Mutational analysis of a minibinder against a FlgD/Vpr Ig-like domain

A methionine, set beside a valine in a surface loop, marked the site studied on this bacterial FlgD/Vpr Ig-like domain-containing protein. Nearby strands contributed further nonpolar side chains, a serine and a lysine. All structures and outcomes reported here were computed with a structural model, and they remain plausible predictions untested by experiment.

Target sequence: MLTIDEDVLPEDFALHQNYPNPFNPTTQIQYDLPEDQFVNIVIYDVMGRNIRNLMNVNQTAGYHVIRWDARNDMGEGVAAGMYIYTIQAGEFNASKKMVLLK

Starting binder sequence: SDDELKEYYKELGEDLAEKFKDLADEVEEAKKKGKKLNSPQAKFTKKLLKELMEDEEFLKIMADVLGDKFKEFLEYMEEIIDDDDD

Predicted complex (target, then binder):
């Protein structure tokens, strides 16, 4: 029996719902890149304050996962609540909501 | 368990209601002076609220956990969103 081809690239850019959600204190954010791209991922609170700059680098085409540990850019744990994670990858922009538990 | 998750969503709803009430109060105060809130943060939140008002699952959850306070919650969100209409 032949193995499936695990090198297939995504057809489209995508930002997926974090898992687990709700989470405490760690969640995974998956995103798809059909081509090499500079990727910027930022987490905001509901009032639009920048909480964490998770990703700001060039990445190769493929299926990607990044973790958030519910800490801000100063390494401090943030309060339970709703947070928004955003991606910019070239012209692709997307955001999704996630819920942090205590 | 479902009870624990419902309790967390109740805490979320109460937290959001407080924050949105504070922002709605700021919008109303600015209107008295003939102004709008234009900070990057305010614009971000206005956009988020437009998305949340179209999110039927979110609204059903908030209605369930906020009960009688759900009407106030919607009024806060609508007031903030209306500040963005030109």
């Amino acid at each position: 029996m032949l193995t499936i081809d695990e090198d297939v690239l995504p057809e489209d850019f995508a930002l997926h719902q974090n898992y687990p959600n709700p989470f405490n204190p760690t969640t995974q954010i998956q995103y798809d890149l059909p081509e090499d791209q500079f990727v910027n991922i930022v987490i905001y609170d509901v009032m639009g304050r920048n909480i964490r700059n998770l990703m700001n680098v060039n990445q190769t085409a493929g299926y990607h996962v990044i973790r958030w540990d519910a800490r801000n850019d100063m390494g401090e744990g943030v309060a339970a609540g709703m947070y928004i994670y955003t991606i910019q990858a070239g012209e692709f922009n997307a955001s999704k909501k996630m819920v942090l538990l205590k | 368990s479902d009870d624990e998750l419902k309790e967390y969503y109740k805490e979320l709803g109460e937290d959001l209601a407080e924050k949105f009430k504070d922002l709605a109060d700021e919008v109303e105060e600015a209107k008295k002076k003939g102004k709008k809130l234009n900070s990057p943060q305010a614009k971000f939140t206005k956009k988020l609220l437009k998305e949340l008002m179209e999110d039927e699952e979110f609204l059903k959850i908030m209605a369930d956990v906020l009960g009688d306070k759900f009407k106030e919650f919607l009024e806060y969100m609508e007031e903030i969103i209306d500040d963005d209409d030109d």

In the 86-residue starting binder, helix 1 laid Y8 against target L101, L12 against target G81, M82 and V99, and L16 against target V46 and M82. Helix 2 set F44 against target Y44, G48 and I84, and L48 against target V46, I84 and K97. In the following loop, D55 formed a salt bridge with target K97. Each mutant was compared with the reference, the best design up to that point. Residues belong to the binder unless marked as the target's.

The combination Y8→F, L23→M, T45→M and A63→K was predicted to be beneficial. Without its hydroxyl, the ring at position 8 reached target A80 and V99 as well as L101, a nonpolar patch that plausibly suited phenylalanine. M45 exchanged threonine's hydrogen bonds to the backbone of target V46 and M47 for packing against M47. Position 23 lost its contact with that methionine, and position 63 had no steady partner before or after. No single mutation could be credited, and all four entered the reference.

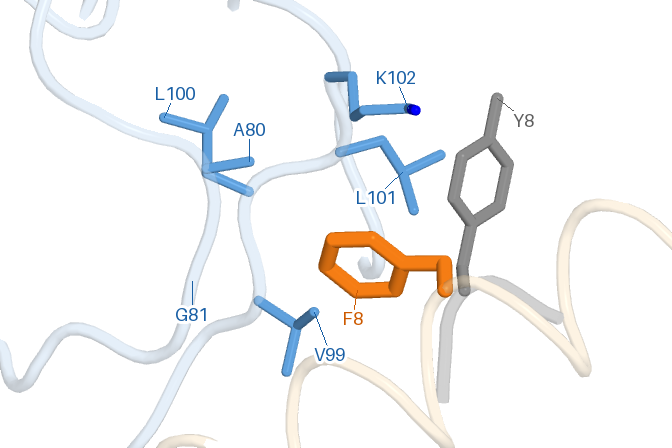
Y8→F beside target A80, V99 and L101, with the old side chain gray, the new one orange and target residues blue. Dashes in these pictures mark polar contacts in a single prediction; some don't hold up in repeat predictions, and the text doesn't count them.

Introducing E14→L, A17→I, M45→K and E72→K was predicted to be deleterious. Of these positions, only 45 steadily touched the target. Lysine still lay against target M47, although its charge may have suited that neighbour poorly, and F44 lost contact with target V46.

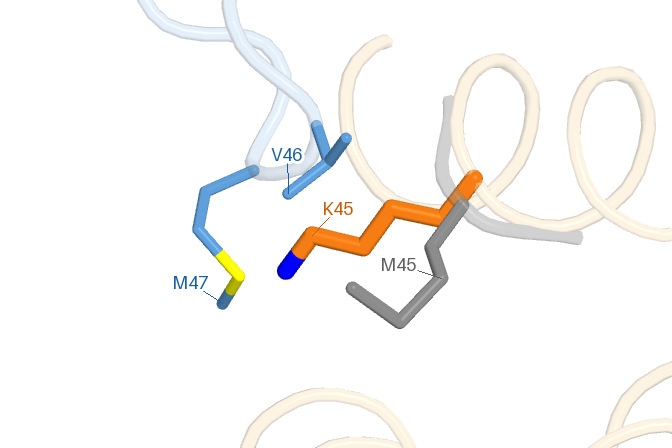
M45→K beside target V46 and M47.

F8→V with F58→N was predicted to be strongly deleterious, and the binder could not be placed reliably. F8 had covered target A80, V99 and L101, while F58 in helix 3 had rested on target M82. Removing both rings probably cost nonpolar burial at separate parts of the site.

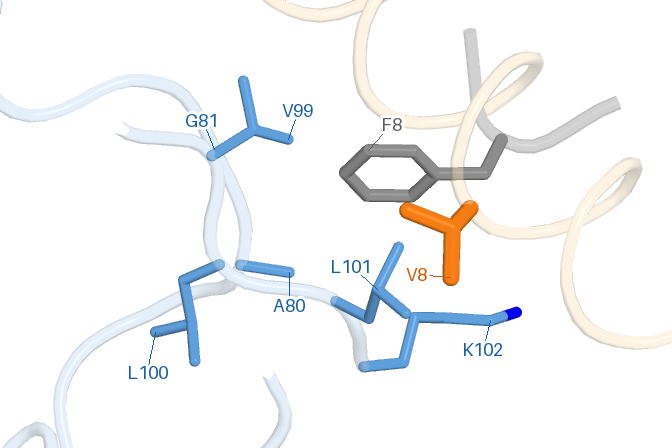
F8→V laid onto the reference pose, near target A80, V99 and L101.

The mutant carrying F8→I, K47→Y and D55→N was predicted to be strongly deleterious. No dependable complex emerged. Isoleucine lacked the broad face of F8, and neutral asparagine could not reproduce the salt bridge to target K97. K47, in helix 2, had only grazed target S95.

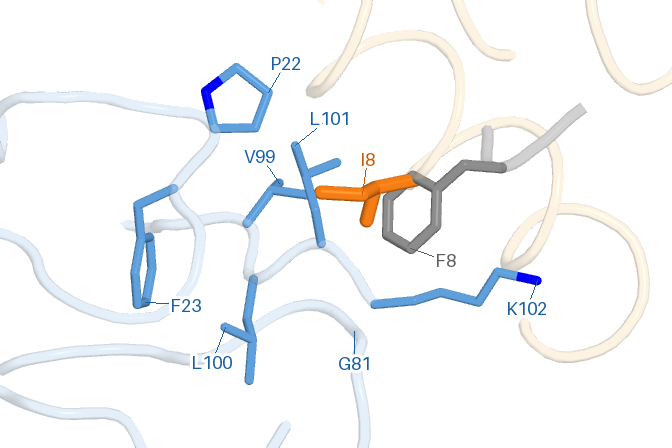
F8→I superimposed on the reference pose, near target P22, V99 and L101.

For L5→M, L16→A and L48→R, the predicted effect was strongly deleterious, leaving the binding geometry uncertain. L5 had been marginal at target L101, but L16 and L48 had both pressed on target V46, with L48 also meeting target I84. Shortening one leucine and charging the other likely disrupted this hydrophobic cluster.

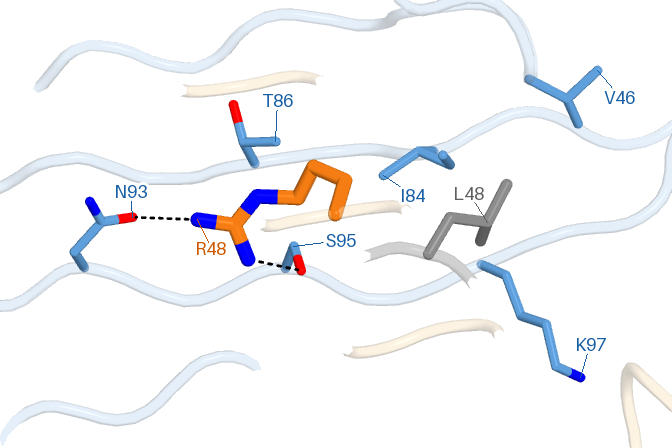
L48→R with target V46, I84 and K97.

Together, F44→E, E51→Y and L52→E were predicted to be strongly deleterious and gave no credible arrangement of the chains. F44 had nestled among target Y44, V46, G48 and I84, and L52 against target M82 and K97, whereas E51 had merely brushed target S95. Burying carboxylates in place of hydrophobic side chains was probably costly.

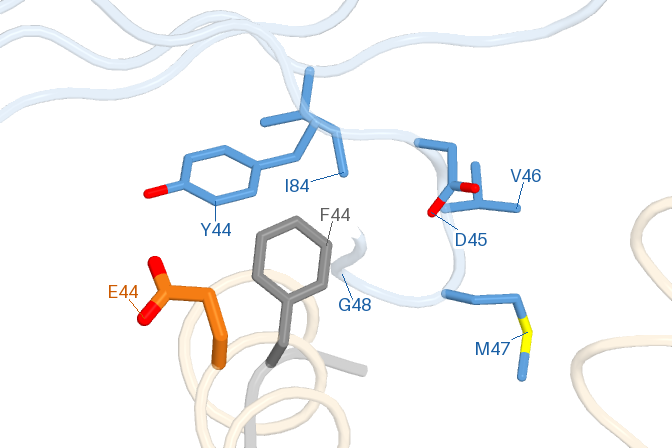
F44→E among target Y44, V46, G48 and I84.

Pairing F44→Q with D55→Y was predicted to be strongly deleterious. The binder's placement was unresolved. Glutamine, although uncharged, was presumably too polar to replace the ring against target V46 and I84, but tyrosine also removed the charge facing target K97, so the effects could not be separated.

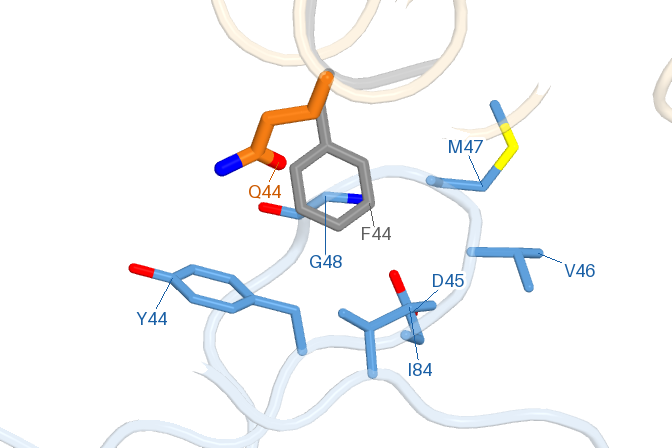
F44→Q laid onto the reference pose, among target Y44, V46 and I84.

The set F44→I, K47→R, L48→I and D55→K was predicted to be strongly deleterious, with no trustworthy complex. The isoleucines preserved hydrophobicity, but their branching near the backbone may have fitted target V46 and I84 poorly. K55 could also have repelled target K97.

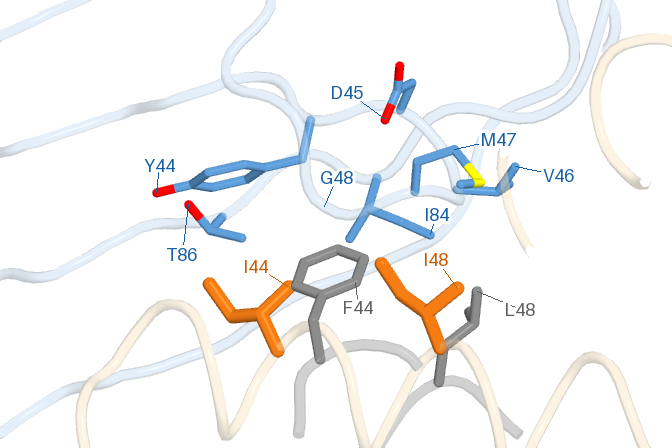
F44→I and L48→I with target Y44, V46 and I84.

A17→I with D83→Q was predicted to be neutral. Neither position, in helix 1 and the terminal loop respectively, held a steady target contact before or after mutation. The reference was retained.

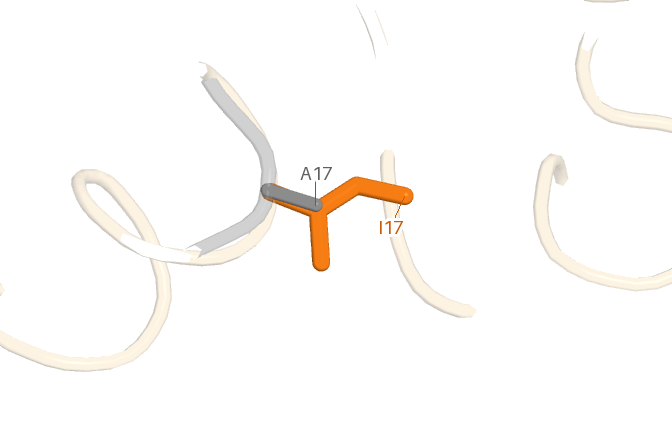
A17→I, with no target residue close enough to be drawn.

E51→I with D83→H was predicted to be beneficial. Where glutamate had only skimmed target S95, isoleucine settled against it, and L16 gained contact with target M82. Closer packing by helix 2 was a reasonable explanation, as H83 stayed off the interface, though E51→I was not tested alone. Both mutations were carried forward.

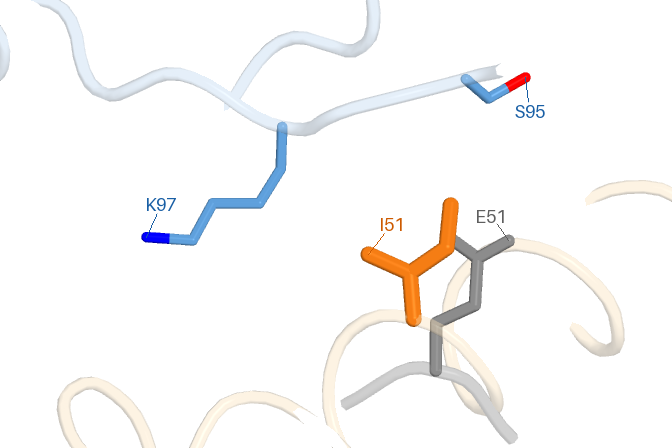
E51→I beside target S95 and K97.

Combining L5→I, F44→V, D55→S and F58→Y was predicted to be strongly deleterious, and no reliable binding mode was found. Valine was probably too small to span the target's V46 loop and I84 as F44 had, and serine gave up the salt bridge. Y58 added a hydroxyl to a ring that had met target M82, while L5 had been peripheral.

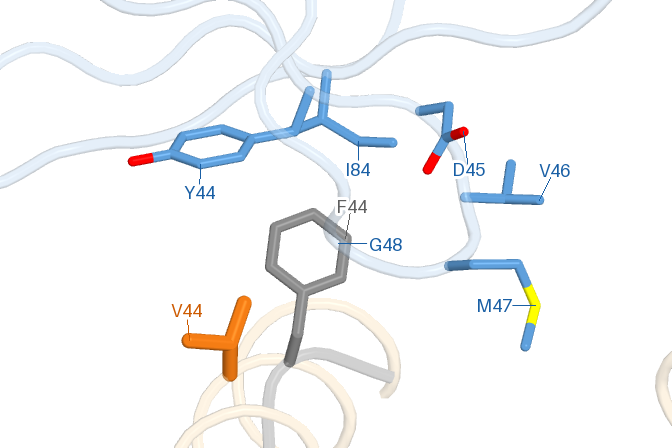
F44→V overlaid on the reference pose, among target Y44, V46, M47 and I84.

The double mutant K47→T, I51→Y was predicted to be strongly deleterious. T47 lost lysine's faint contact with target T86 and S95. Y51 lay against target S95 and K96 and hydrogen-bonded to the backbone of target K97, which also gained a salt bridge from E57. However, F44 parted from target V46 and I84, and K19 from target V46, suggesting that the gains along the strand came at the expense of the hydrophobic centre.

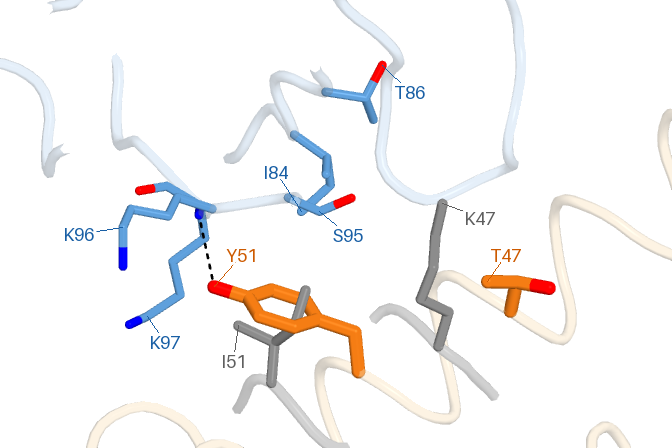
I51→Y and K47→T with target T86, S95, K96 and K97.

With F8→E, L12→I, I51→W and D55→S, the prediction was strongly deleterious. The complex was too uncertain for new contacts to be assigned. Likely liabilities included a charge facing target V99 and L101, a bulky ring at target S95 and the missing salt bridge. I12 may also have altered the fit against target G81 and V99.

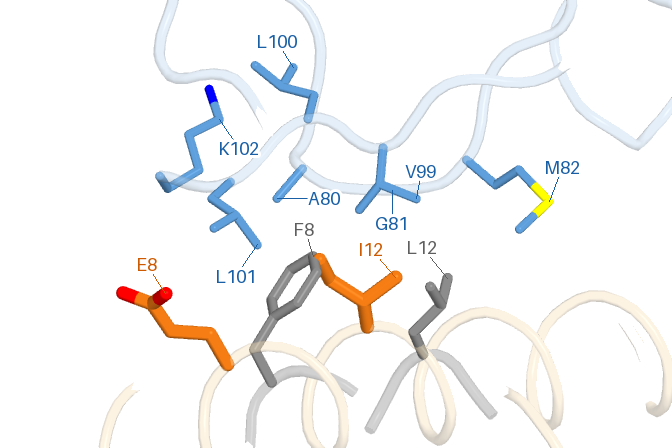
L12→I and F8→E near target G81, V99 and L101.

E11→K, L48→M, I51→E and L52→M were jointly predicted to be deleterious. Both methionines kept the leucines' partners, and E51 hydrogen-bonded to target S95 in place of isoleucine's packing. K11 lost the salt bridge that E11 had made with target K102. The changes at 11 and 51 thus seemed the likelier causes.

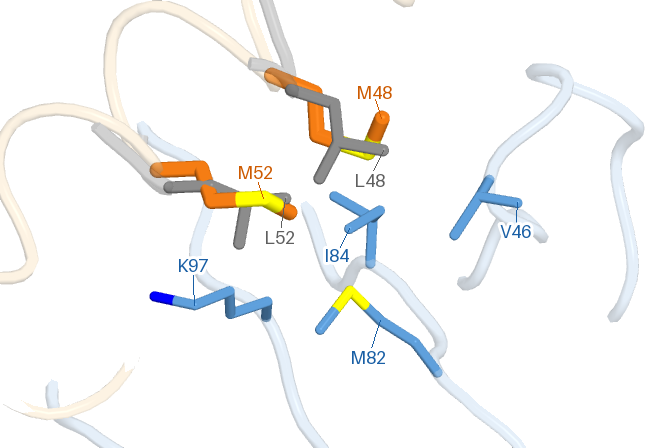
L48→M and L52→M with target V46, M82, I84 and K97.

A mutant bearing F8→W, K19→L, L48→A and I51→K was predicted to be strongly deleterious and had no well-defined position on the target. Tryptophan may have crowded the patch around target V99, while alanine probably left a gap over target V46 and I84. K19 had leaned on target V46 and M47, and I51 on target S95, so their replacement could also have contributed.

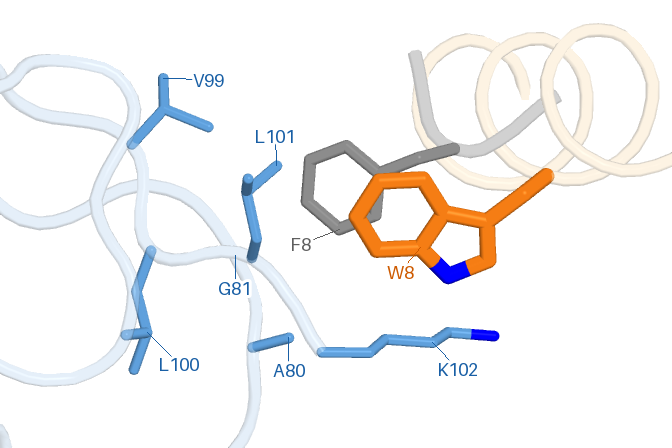
F8→W laid onto the reference pose, near target A80, V99, L101 and K102.

L5→V with K47→A was predicted to be deleterious. The shorter side chains gave up glancing contacts, with target P22 and L101 at position 5 and with target T86 and S95 at position 47. L16 also drew away from target M82. These rim residues may have helped seat the helices, although such light contacts explained the result only in part.

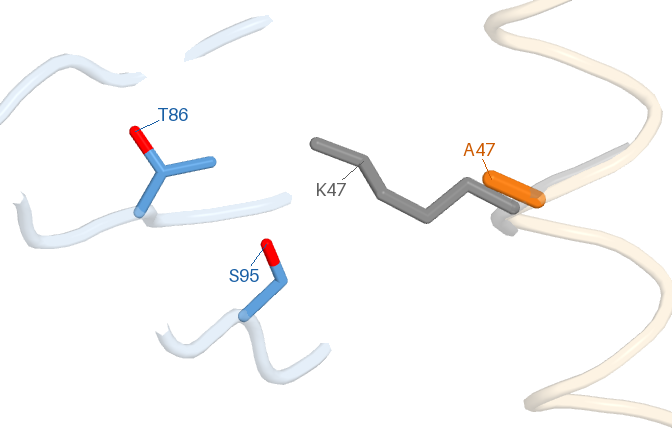
K47→A beside target T86 and S95.

The combination Q41→K, L52→I and F70→Y was predicted to be beneficial. K41 in helix 2 rested on target M47, which glutamine had scarcely reached, perhaps through lysine's longer aliphatic stem. I52 retained target M82 and K97, while I51, D55 and F58 gained packing against that lysine, suggesting a closer fit around it. Y9 lost contact with target V99, and position 70 in helix 4 remained off the interface. All three mutations were kept, their separate contributions unknown.

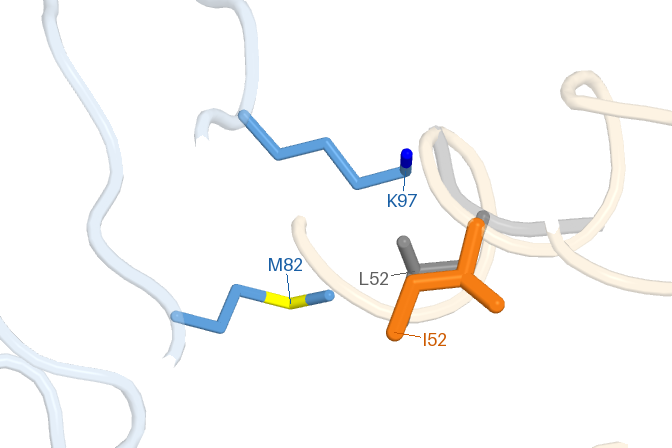
L52→I beside target M82 and K97.

This mutant was the best design overall and was predicted to be far better than the start. It carried Y8→F, L23→M, Q41→K, T45→M, E51→I, L52→I, A63→K, F70→Y and D83→H.

Final binder sequence: SDDELKEFYKELGEDLAEKFKDMADEVEEAKKKGKKLNSPKAKFMKKLLKIIMEDEEFLKIMKDVLGDKYKEFLEYMEEIIDHDDD

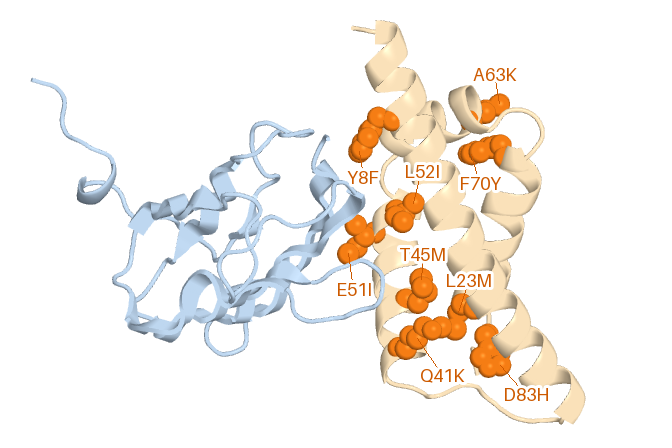
The whole final complex, with the target pale blue, the binder pale orange and side chains that differ from the start as orange spheres.

Overall, the predictions favored a hydrophobic centre, with F44 and L48 over target V46 and I84, supported by L16, and with M45 and K41 against target M47. They favored phenylalanine at position 8, beside L12, for the patch around target V99 and L101. Target K97 was best accommodated by nonpolar I51, I52 and F58 together with acidic D55, while E11 paired with target K102 and K47 hydrogen-bonded to target S95. Because mutations were always tested in groups, the changes to avoid were inferred: replacing phenylalanine at 8 or 44, shrinking or charging L48, placing a large aromatic at 51, shortening K47, and removing the acids that faced the target's lysines.